The target was a bacterial addiction module toxin of the HicA family.

Target sequence: MPNIPIVRAEKLVKVLKKNGFIHFRSKGSHQIFVNKAKKITVSVPVHKGRDLGKGITLAILKDAEISLDKFLKDI

Starting nanobody, numbered sequentially along the chain: QVQLVESGGGLVQPGGSLRLSCAASGIPDYVYGMGWYRQAPGKQRELVARSLSRSIFEYADSVKGRFTISRDNDKSTVYLQMNSLKPEDTAVYYCNIEGIRLEDDGDYESWGQGTQVTVSS

Computed backbone of the complex, before any changes:
Amino acid sequence: MPNIPIVRAEKLVKVLKKNGFIHFRSKGSHQIFVNKAKKITVSVPVHKGRDLGKGITLAILKDAEISLDKFLKDI
Amino acid sequence: QVQLVESGGGLVQPGGSLRLSCAASGIPDYVYGMGWYRQAPGKQRELVARSLSRSIFEYADSVKGRFTISRDNDKSTVYLQMNSLKPEDTAVYYCNIEGIRLEDDGDYESWGQGTQVTVSS
Repeated sequence: MPNIPIVRAEKLVKVLKKNGFIHFRSKGSHQIFVNKAKKITVSVPVHKGRDLGKGITLAILKDAEISLDKFLKDI
Repeated sequence: QVQLVESGGGLVQPGGSLRLSCAASGIPDYVYGMGWYRQAPGKQRELVARSLSRSIFEYADSVKGRFTISRDNDKSTVYLQMNSLKPEDTAVYYCNIEGIRLEDDGDYESWGQGTQVTVSS
């Protein structure tokens, strides 16, 4: 598993926005983001006051087609 | 317009397995949710399993470890593999799709007609 920082959902959301994703809607504890250019949607679990697990962070980056290098530069 | 065609339901003994399929056509521009709900007689419809992305899945606590949702590569078909079936799994199972229309960025939701699953000794 790559060594990445533990981040809050807010931080991951900022990275998504730098990569062309916009917030579409909330569904339960998840925020749905869409990138129209890539034709991709991603779902980010948002729990107030909690960090995202490293595994879920990596899964979301894979879904978003954001490289780990890009993520580390954008945080 | 979206059409959802469900298949795979039936009668099975406790401990058995079934695989439900839901084939969708006319899907909106982007699908963000695909999944299965069920409704037993006298009960409200409840979430069984859904896919919120290629990597994010949700399951009802009552089916974790026994049921698995999956999607094919083109995202137009969703499956529910049901193992270790119990009488309390008896219900009508419904396919559900949620998406986004590019034209107006509106929500889109569609439901299948339902397929009966009966688990009886």

All structures and effects on binding were computed, not measured in the laboratory.

## R54P, I100L and D107E

In the starting binder, R54 hydrogen-bonded to the backbone of target D63 and paired with E65. Binder I100 lay against target F24 and V34, while D107 contacted target F24 and formed a salt bridge with R25. The R54P/I100L/D107E mutant scored about level with the start, which remained the working design. P54 lost both polar interactions, L100 kept only F24, and E107 preserved the salt bridge. The bonds made by R54 therefore seemed dispensable, although new packing elsewhere may have compensated.

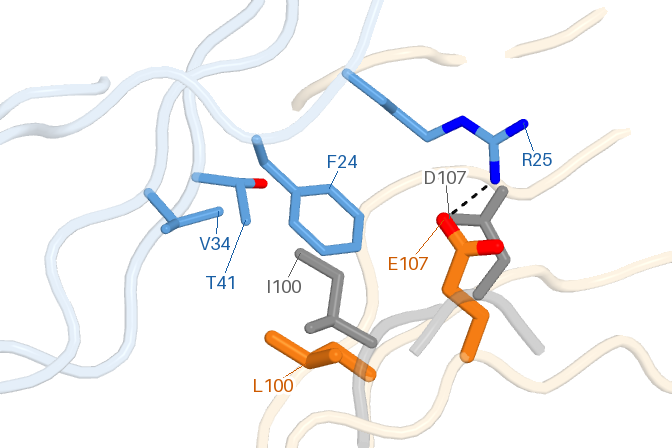
D107E and I100L near target F24, R25 and V34, with old side chains gray, new ones orange and target residues blue. Dashes in these pictures mark polar contacts in a single prediction; the text counts only contacts that most of the models share.

## Y30L and D107R

Y30L replaced a CDR1 tyrosine that touched target V34 and K39 and bonded to the K36 backbone, while D107R reversed the charge facing target R25. This mutant scored far above the start and became the working design. L30 settled against target K39 and T41, and R107 still lay along target F24 and R25, despite the nearby positive charges of R25 and K27. Leucine may have fitted this strand surface better than a bulky ring, but neither change was tested alone.

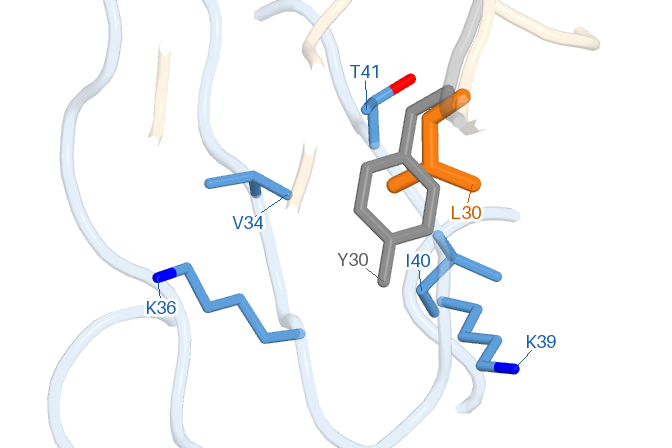
Y30L beside target V34, K36, K39, I40 and T41.

## I100V and D105Y

In CDR3, I100V shortened a side chain resting on target F24 and V34, and D105Y removed a salt bridge to target K36. The pair was computed to be favorable and was carried forward. V100 retained F24, Y105 spread across target I22, V34 and K36, and binder L30 and L102 gained contacts nearby. Covering nonpolar surface with an aromatic ring probably outweighed the lost charge pair.

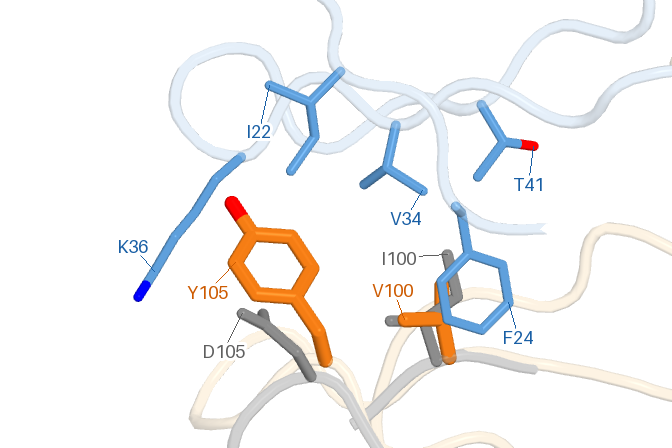
D105Y and I100V with target I22, F24, V34 and K36.

## S55L and L102E

Binder S55 hydrogen-bonded to target D63, and L102 lay against target K36 and K39, with a backbone bond to K36. With S55L and L102E, the mutant scored below the working design and was dropped. L55 traded its hydrogen bond for contact with target A59. E102 formed a salt bridge with K39 but lost the leucine's contacts, and binder Y105 left target I22 and V34. The new charge pair apparently could not repay these losses.

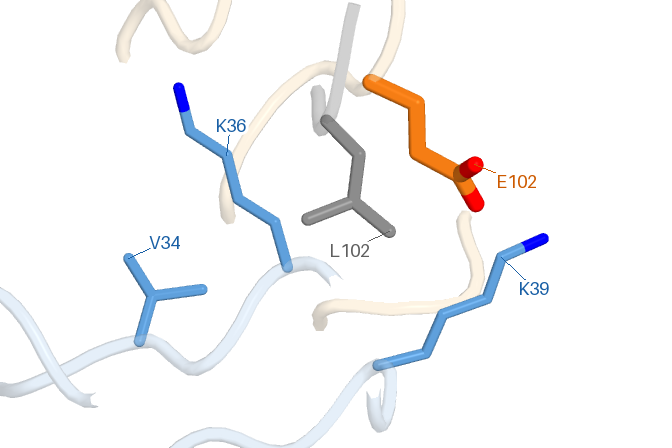
L102E near target V34, K36 and K39.

## L30W and Y105L

L30W enlarged the residue on target K39, I40 and T41, and Y105L removed the ring covering target I22, V34 and K36. The combination was predicted to be severely damaging and was not kept. W30 held only K39, while L105 merely grazed the target. Both patches lost packing, so either change could have caused the decline.

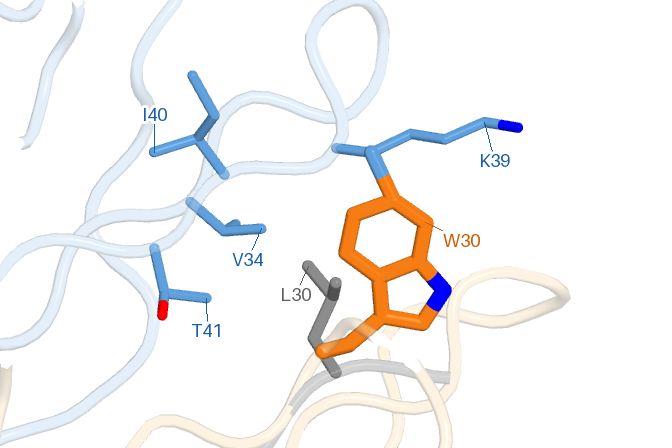
L30W with target V34, K39, I40 and T41.

## V31L, R54H and R107Y

V31L and R54H altered residues in marginal contact with target T41 and D63, respectively, and R107Y replaced the arginine along target F24 and R25. The changes were predicted to be tolerated, with no clear gain, and the working design stood. L31 made no consistent contact, H54 stayed peripheral, and Y107 covered the same two residues. Since relieving the repulsion from R25 brought no evident benefit, packing may have mattered more than charge at binder position 107.

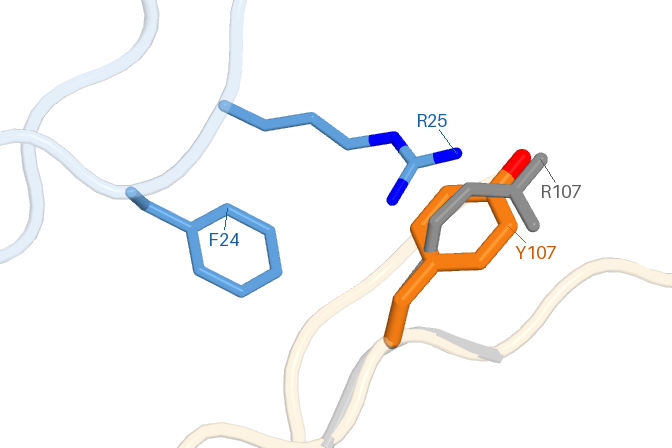
R107Y beside target F24 and R25.

## R50E, G99I and G106S

R50E reversed a positive charge that sat against target K27, while G99I and G106S replaced glycines that only brushed target F24. The mutant was predicted to be advantageous and became the working design. E50 formed a salt bridge with K27, and the binder's framework residue Y37 gained a hydrogen bond to the same lysine. As I99 and S106 had little or no target contact, turning repulsion into attraction was the likeliest explanation, though an effect on CDR3 shape could not be excluded.

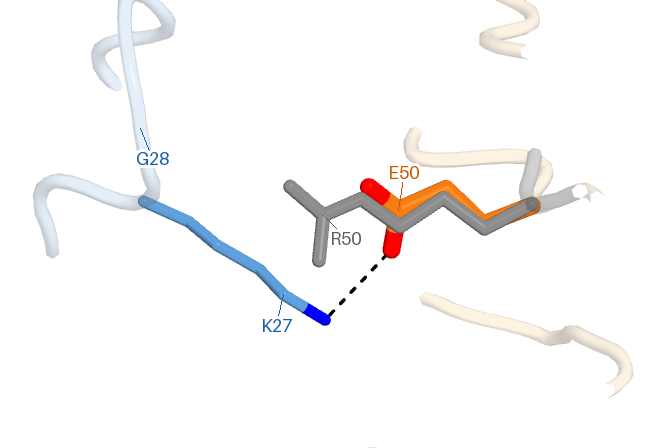
R50E with target K27 and G28.

## L30F and E98D

L30F placed a ring where leucine met target K39, I40 and T41, and E98D shortened an acid that bridged target R25 and K27. This mutant scored far below the working design and was discarded. F30 kept the same neighbors, but D98 paired only with K27, and binder Y37 lost its bond to that lysine. Aspartate was probably too short to serve both basic residues, although the larger F30 may also have contributed.

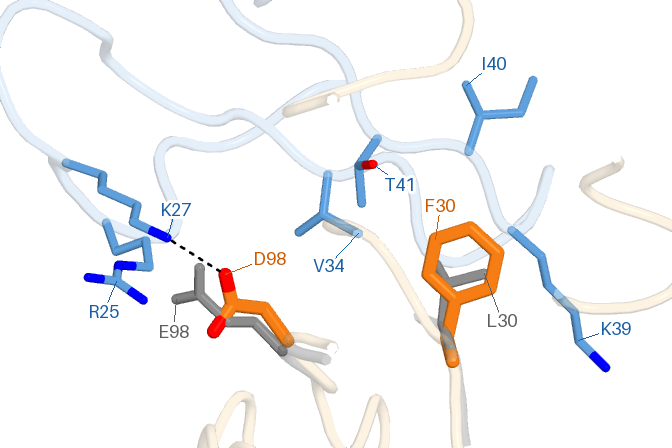
L30F and E98D with target R25, K27, K39, I40 and T41.

## E50D and V100I

E50D shortened the other acid paired with target K27, and V100I restored the original isoleucine over target F24. The result was computed to be roughly neutral, and neither change was adopted. D50 maintained the salt bridge and I100 regained target V34, while binder L30 lost target T41. Position 50 appeared to accept a negative side chain of either length.

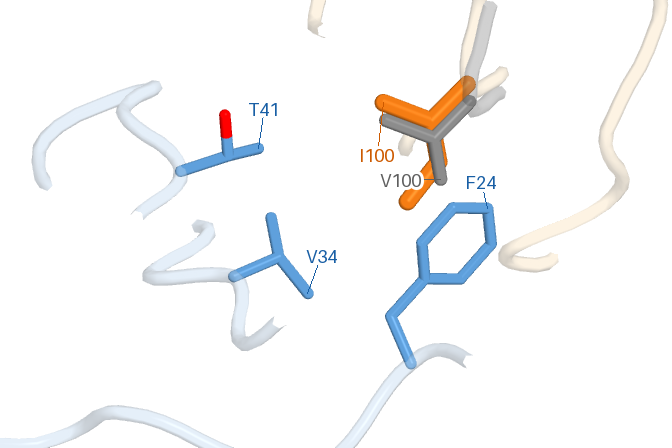
V100I near target F24, V34 and T41.

## Y32H, I56F and L102Y

Binder Y32 sat among target F24, R25, I32 and T41 and hydrogen-bonded to R25. Binder I56 touched target S43, and L102 touched target K36 and K39. Together, Y32H, I56F and L102Y were computed to be strongly unfavorable and were rejected. F56 reached a wider area, including target H30, P45 and I60, but H32 lost R25, Y102 lost K39, and binder E58 no longer engaged target H30. The added packing seemingly did not replace the lost polar interactions.

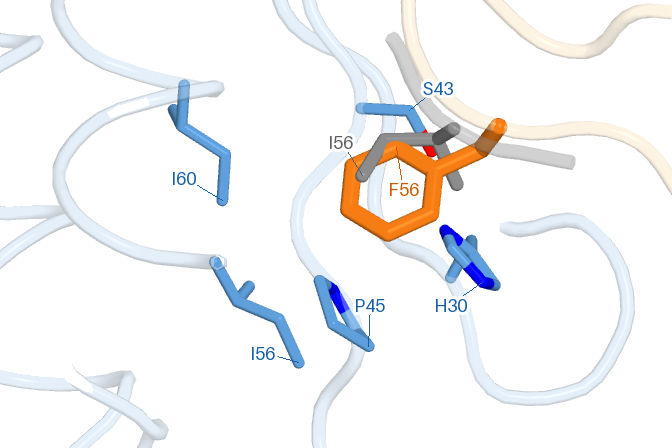
Binder I56F among target H30, S43, P45, I56 and I60.

## Y105G and R107E

Y105G deleted the side chain on target I22, V34 and K36, and R107E returned an acid to the site beside target F24 and R25. The mutant scored far below the working design, which was retained. E107 formed a salt bridge with R25, but binder E98 lost its own, and G105 left the tyrosine's patch uncovered. Because glutamate at 107 had been tolerated in an earlier background, the missing ring was the more probable cause.

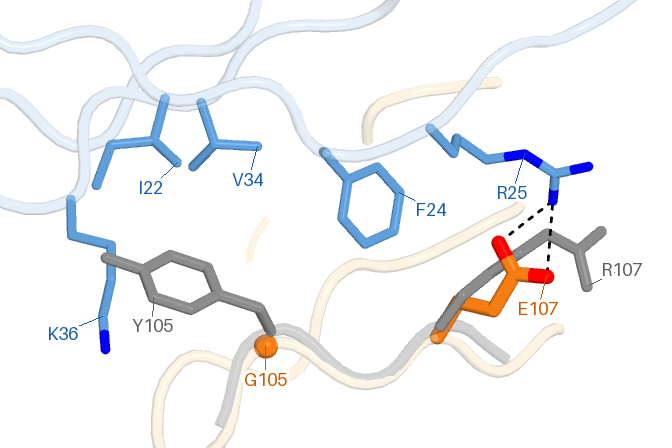
R107E and Y105G with target I22, F24, R25, V34 and K36.

## Y32F, L52Q and Y105R

Y32F removed the hydroxyl from the tyrosine bonded to target R25, L52Q replaced a leucine on target H30, and Y105R replaced the ring on target I22, V34 and K36. The set was predicted to be highly damaging and was not retained. F32 kept its packing without the hydrogen bond. Q52 bonded to target H30 and S43, while binder E58 lost H30. R105 touched target I22 and F24 but left V34 and K36. Any of these losses could have outweighed the new bonds.

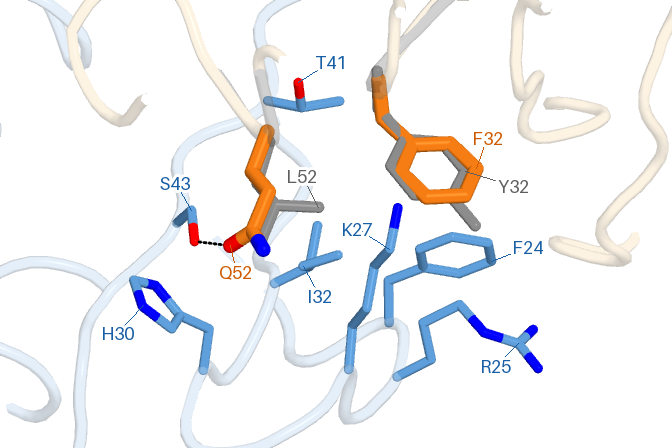
Y32F and L52Q with target F24, R25, H30, I32, T41 and S43.

## L52R, L102F and Y105R

Y105R, again removing the ring from target I22, V34 and K36, was combined with L52R at target H30 and L102F at target K36 and K39. This mutant was computed to be very unfavorable and was set aside. R52 bonded to the backbone of target K27, but F102 lost K39, R105 again left V34 and K36, and binder E98 lost target R25. Extra positive charge probably suited this basic surface poorly at these sites.

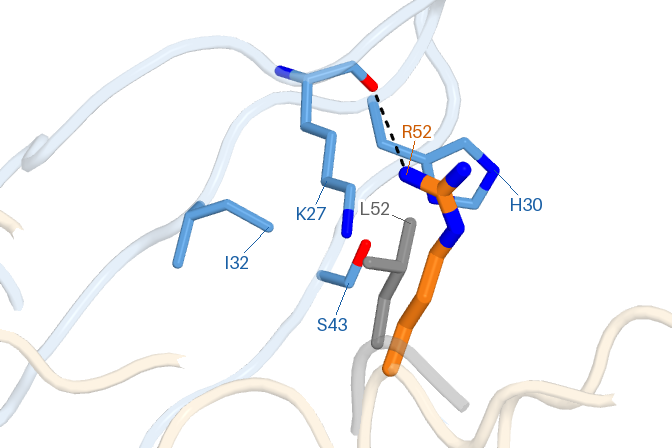
L52R beside target K27, H30, I32 and S43.

## E98H and V100I

E98H removed the acid shared by target R25 and K27, and V100I enlarged the residue on target F24. The mutant scored below the working design and was not kept. H98 had no stable contact, binder Y37 lost its bond to K27, and I100 added target V34. Since V100I had been tolerated alongside E50D, the missing salt bridges most likely explained the decline.

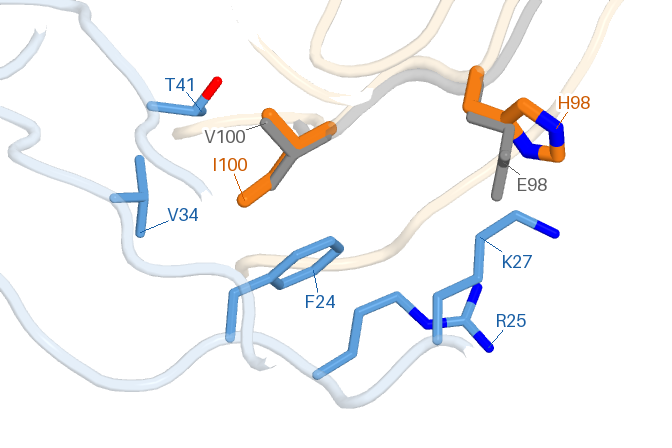
V100I and E98H with target F24, R25, K27 and V34.

## L52V and V100Q

L52V shortened the side chain on target H30, and V100Q put a polar amide where valine met target F24. Predicted to be severely damaging, the pair was discarded. No reliable binding arrangement emerged, so contacts could not explain the result. A polar group may have been ill suited to the F24 ring, but this remained conjecture.

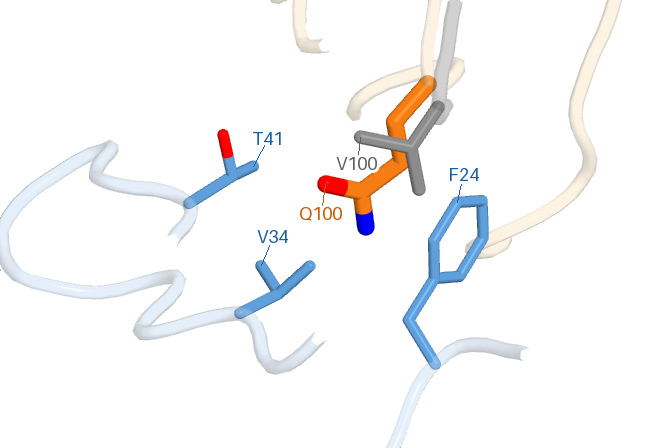
V100Q with target F24, V34 and T41.

## L30G, Y32R and E103R

L30G stripped the side chain from target K39, I40 and T41, and Y32R replaced the ring among target F24, R25, I32 and T41. E103R altered a residue that scarcely reached target K36. The mutant scored far below the working design and was dropped. Its placement on the target was too uncertain to assign contacts, though losing both CDR1 packing residues was a plausible cause.

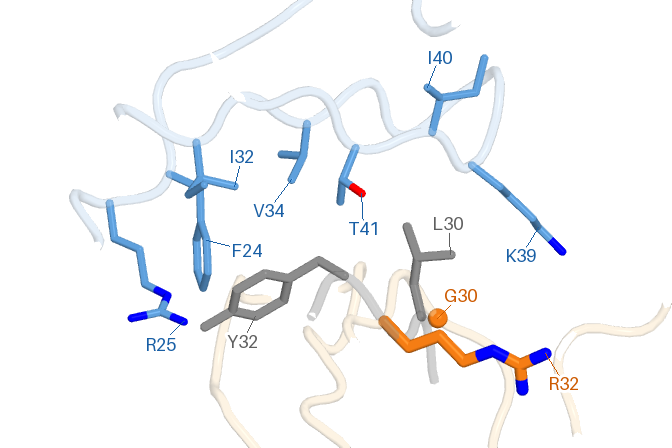
Y32R and L30G with target F24, R25, I32, K39, I40 and T41.

## L30F and I56L

L30F, at target K39, I40 and T41, was next paired with I56L, which altered the binder residue on target S43. The combination was computed to be strongly unfavorable and was rejected. F30 kept the leucine's partners, L56 added target I60, and binder L102 lost target K36. These small shifts did not explain so large a drop, although the decline of both L30F mutants and the L30W mutant suggested that rings fitted poorly here.

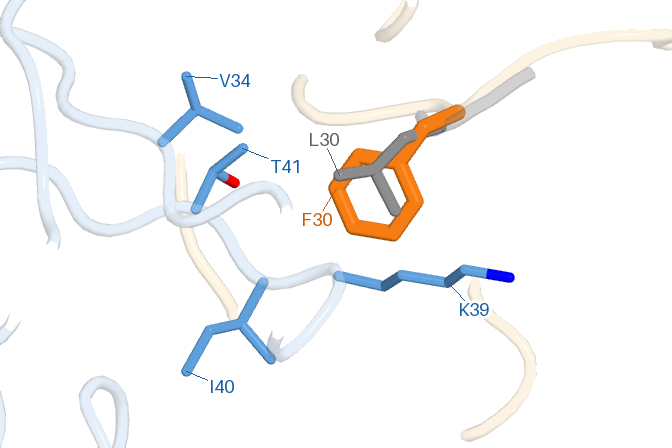
L30F near target V34, K39, I40 and T41.

## R54T, L102P and S106T

R54T and S106T changed residues at the fringes of target D63 and F24, respectively, and L102P replaced the leucine on target K36 and K39. The mutant scored about the same as the working design, which stayed in place. T54 gained a hydrogen bond to D63 as binder S55 lost one, P102 made only glancing contact, and T106 made none consistently. The leucine's packing seemed expendable, perhaps because binder L52, I56 and V100 gained contacts.

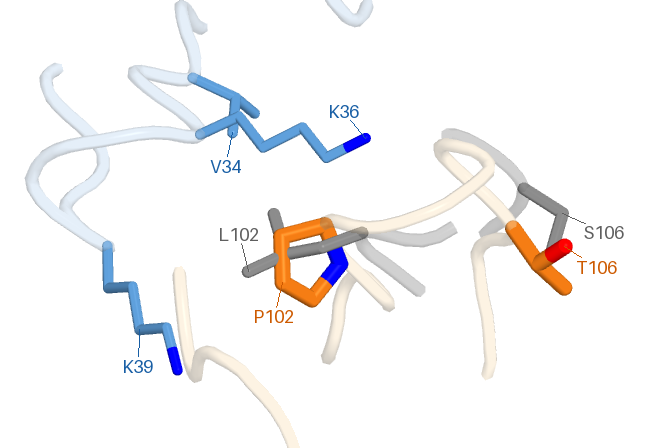
L102P and S106T with target V34, K36 and K39.

## S53T, S55A and E103H

Binder S53 and S55 both hydrogen-bonded to D63 in a target helix and touched target V42 and A59, respectively, while E103 skimmed target K36. The S53T/S55A/E103H mutant was predicted to be damaging and was not adopted. T53 rested on target T41 and V42 without bonding to D63, and A55 and H103 made only faint contact. Leaving the D63 carboxylate without its serine partners was the likely cost.

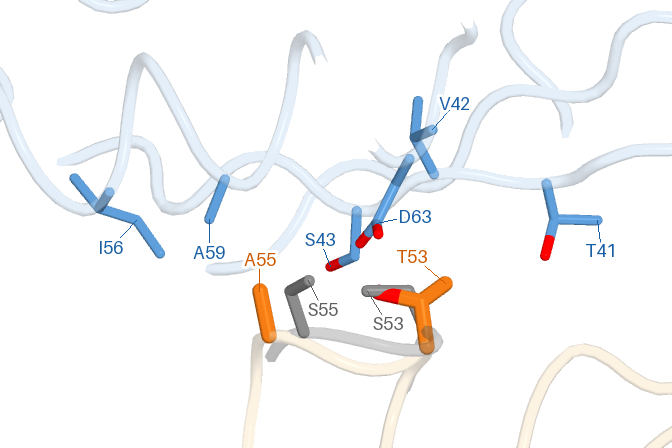
S53T and S55A with target T41, V42, A59 and D63.

## The resulting design

The best design overall arose from the R50E/G99I/G106S mutant and also carried Y30L, I100V, D105Y and D107R. It scored far above the start, and its interface was predicted with confidence.

Final sequence: QVQLVESGGGLVQPGGSLRLSCAASGIPDLVYGMGWYRQAPGKQRELVAESLSRSIFEYADSVKGRFTISRDNDKSTVYLQMNSLKPEDTAVYYCNIEIVRLEDYSRYESWGQGTQVTVSS

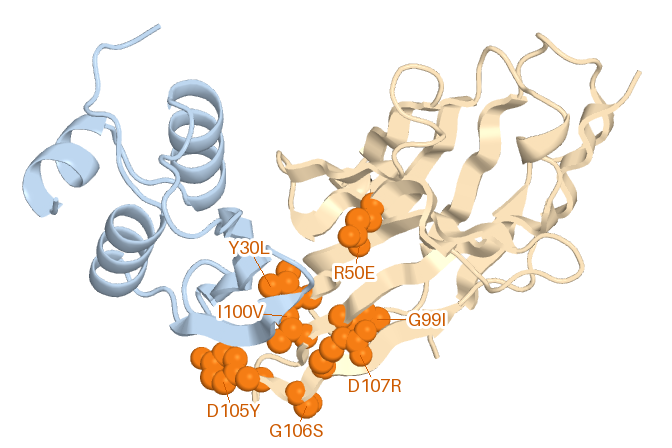
The final complex, with the target pale blue, the binder pale orange and side chains that differ from the start as orange spheres.

## What the predictions favored

The predictions favored a binder that covered the target's strand surface with well-sized nonpolar groups. These were leucine at 30 against target K39, I40 and T41, tyrosine at 32 on target F24, R25 and I32, valine or a similar aliphatic residue at 100 on F24, and tyrosine at 105 across target I22, V34 and K36.

The preferred polar partners were either acid at 50 for target K27, glutamate at 98 for both R25 and K27, and serines at 53 and 55 for target D63. Binder L52 and E58 together held target H30. Binder positions 31, 54, 106 and 107 appeared more permissive.

Because changes always came in groups, these individual preferences were inferences. The predictions argued against a bulky ring at 30, replacing the tyrosines at 32 and 105, shortening or neutralizing E98, placing polar residues at 52 or 100, and gaining new contacts at the expense of the bonds to target R25, H30 and D63.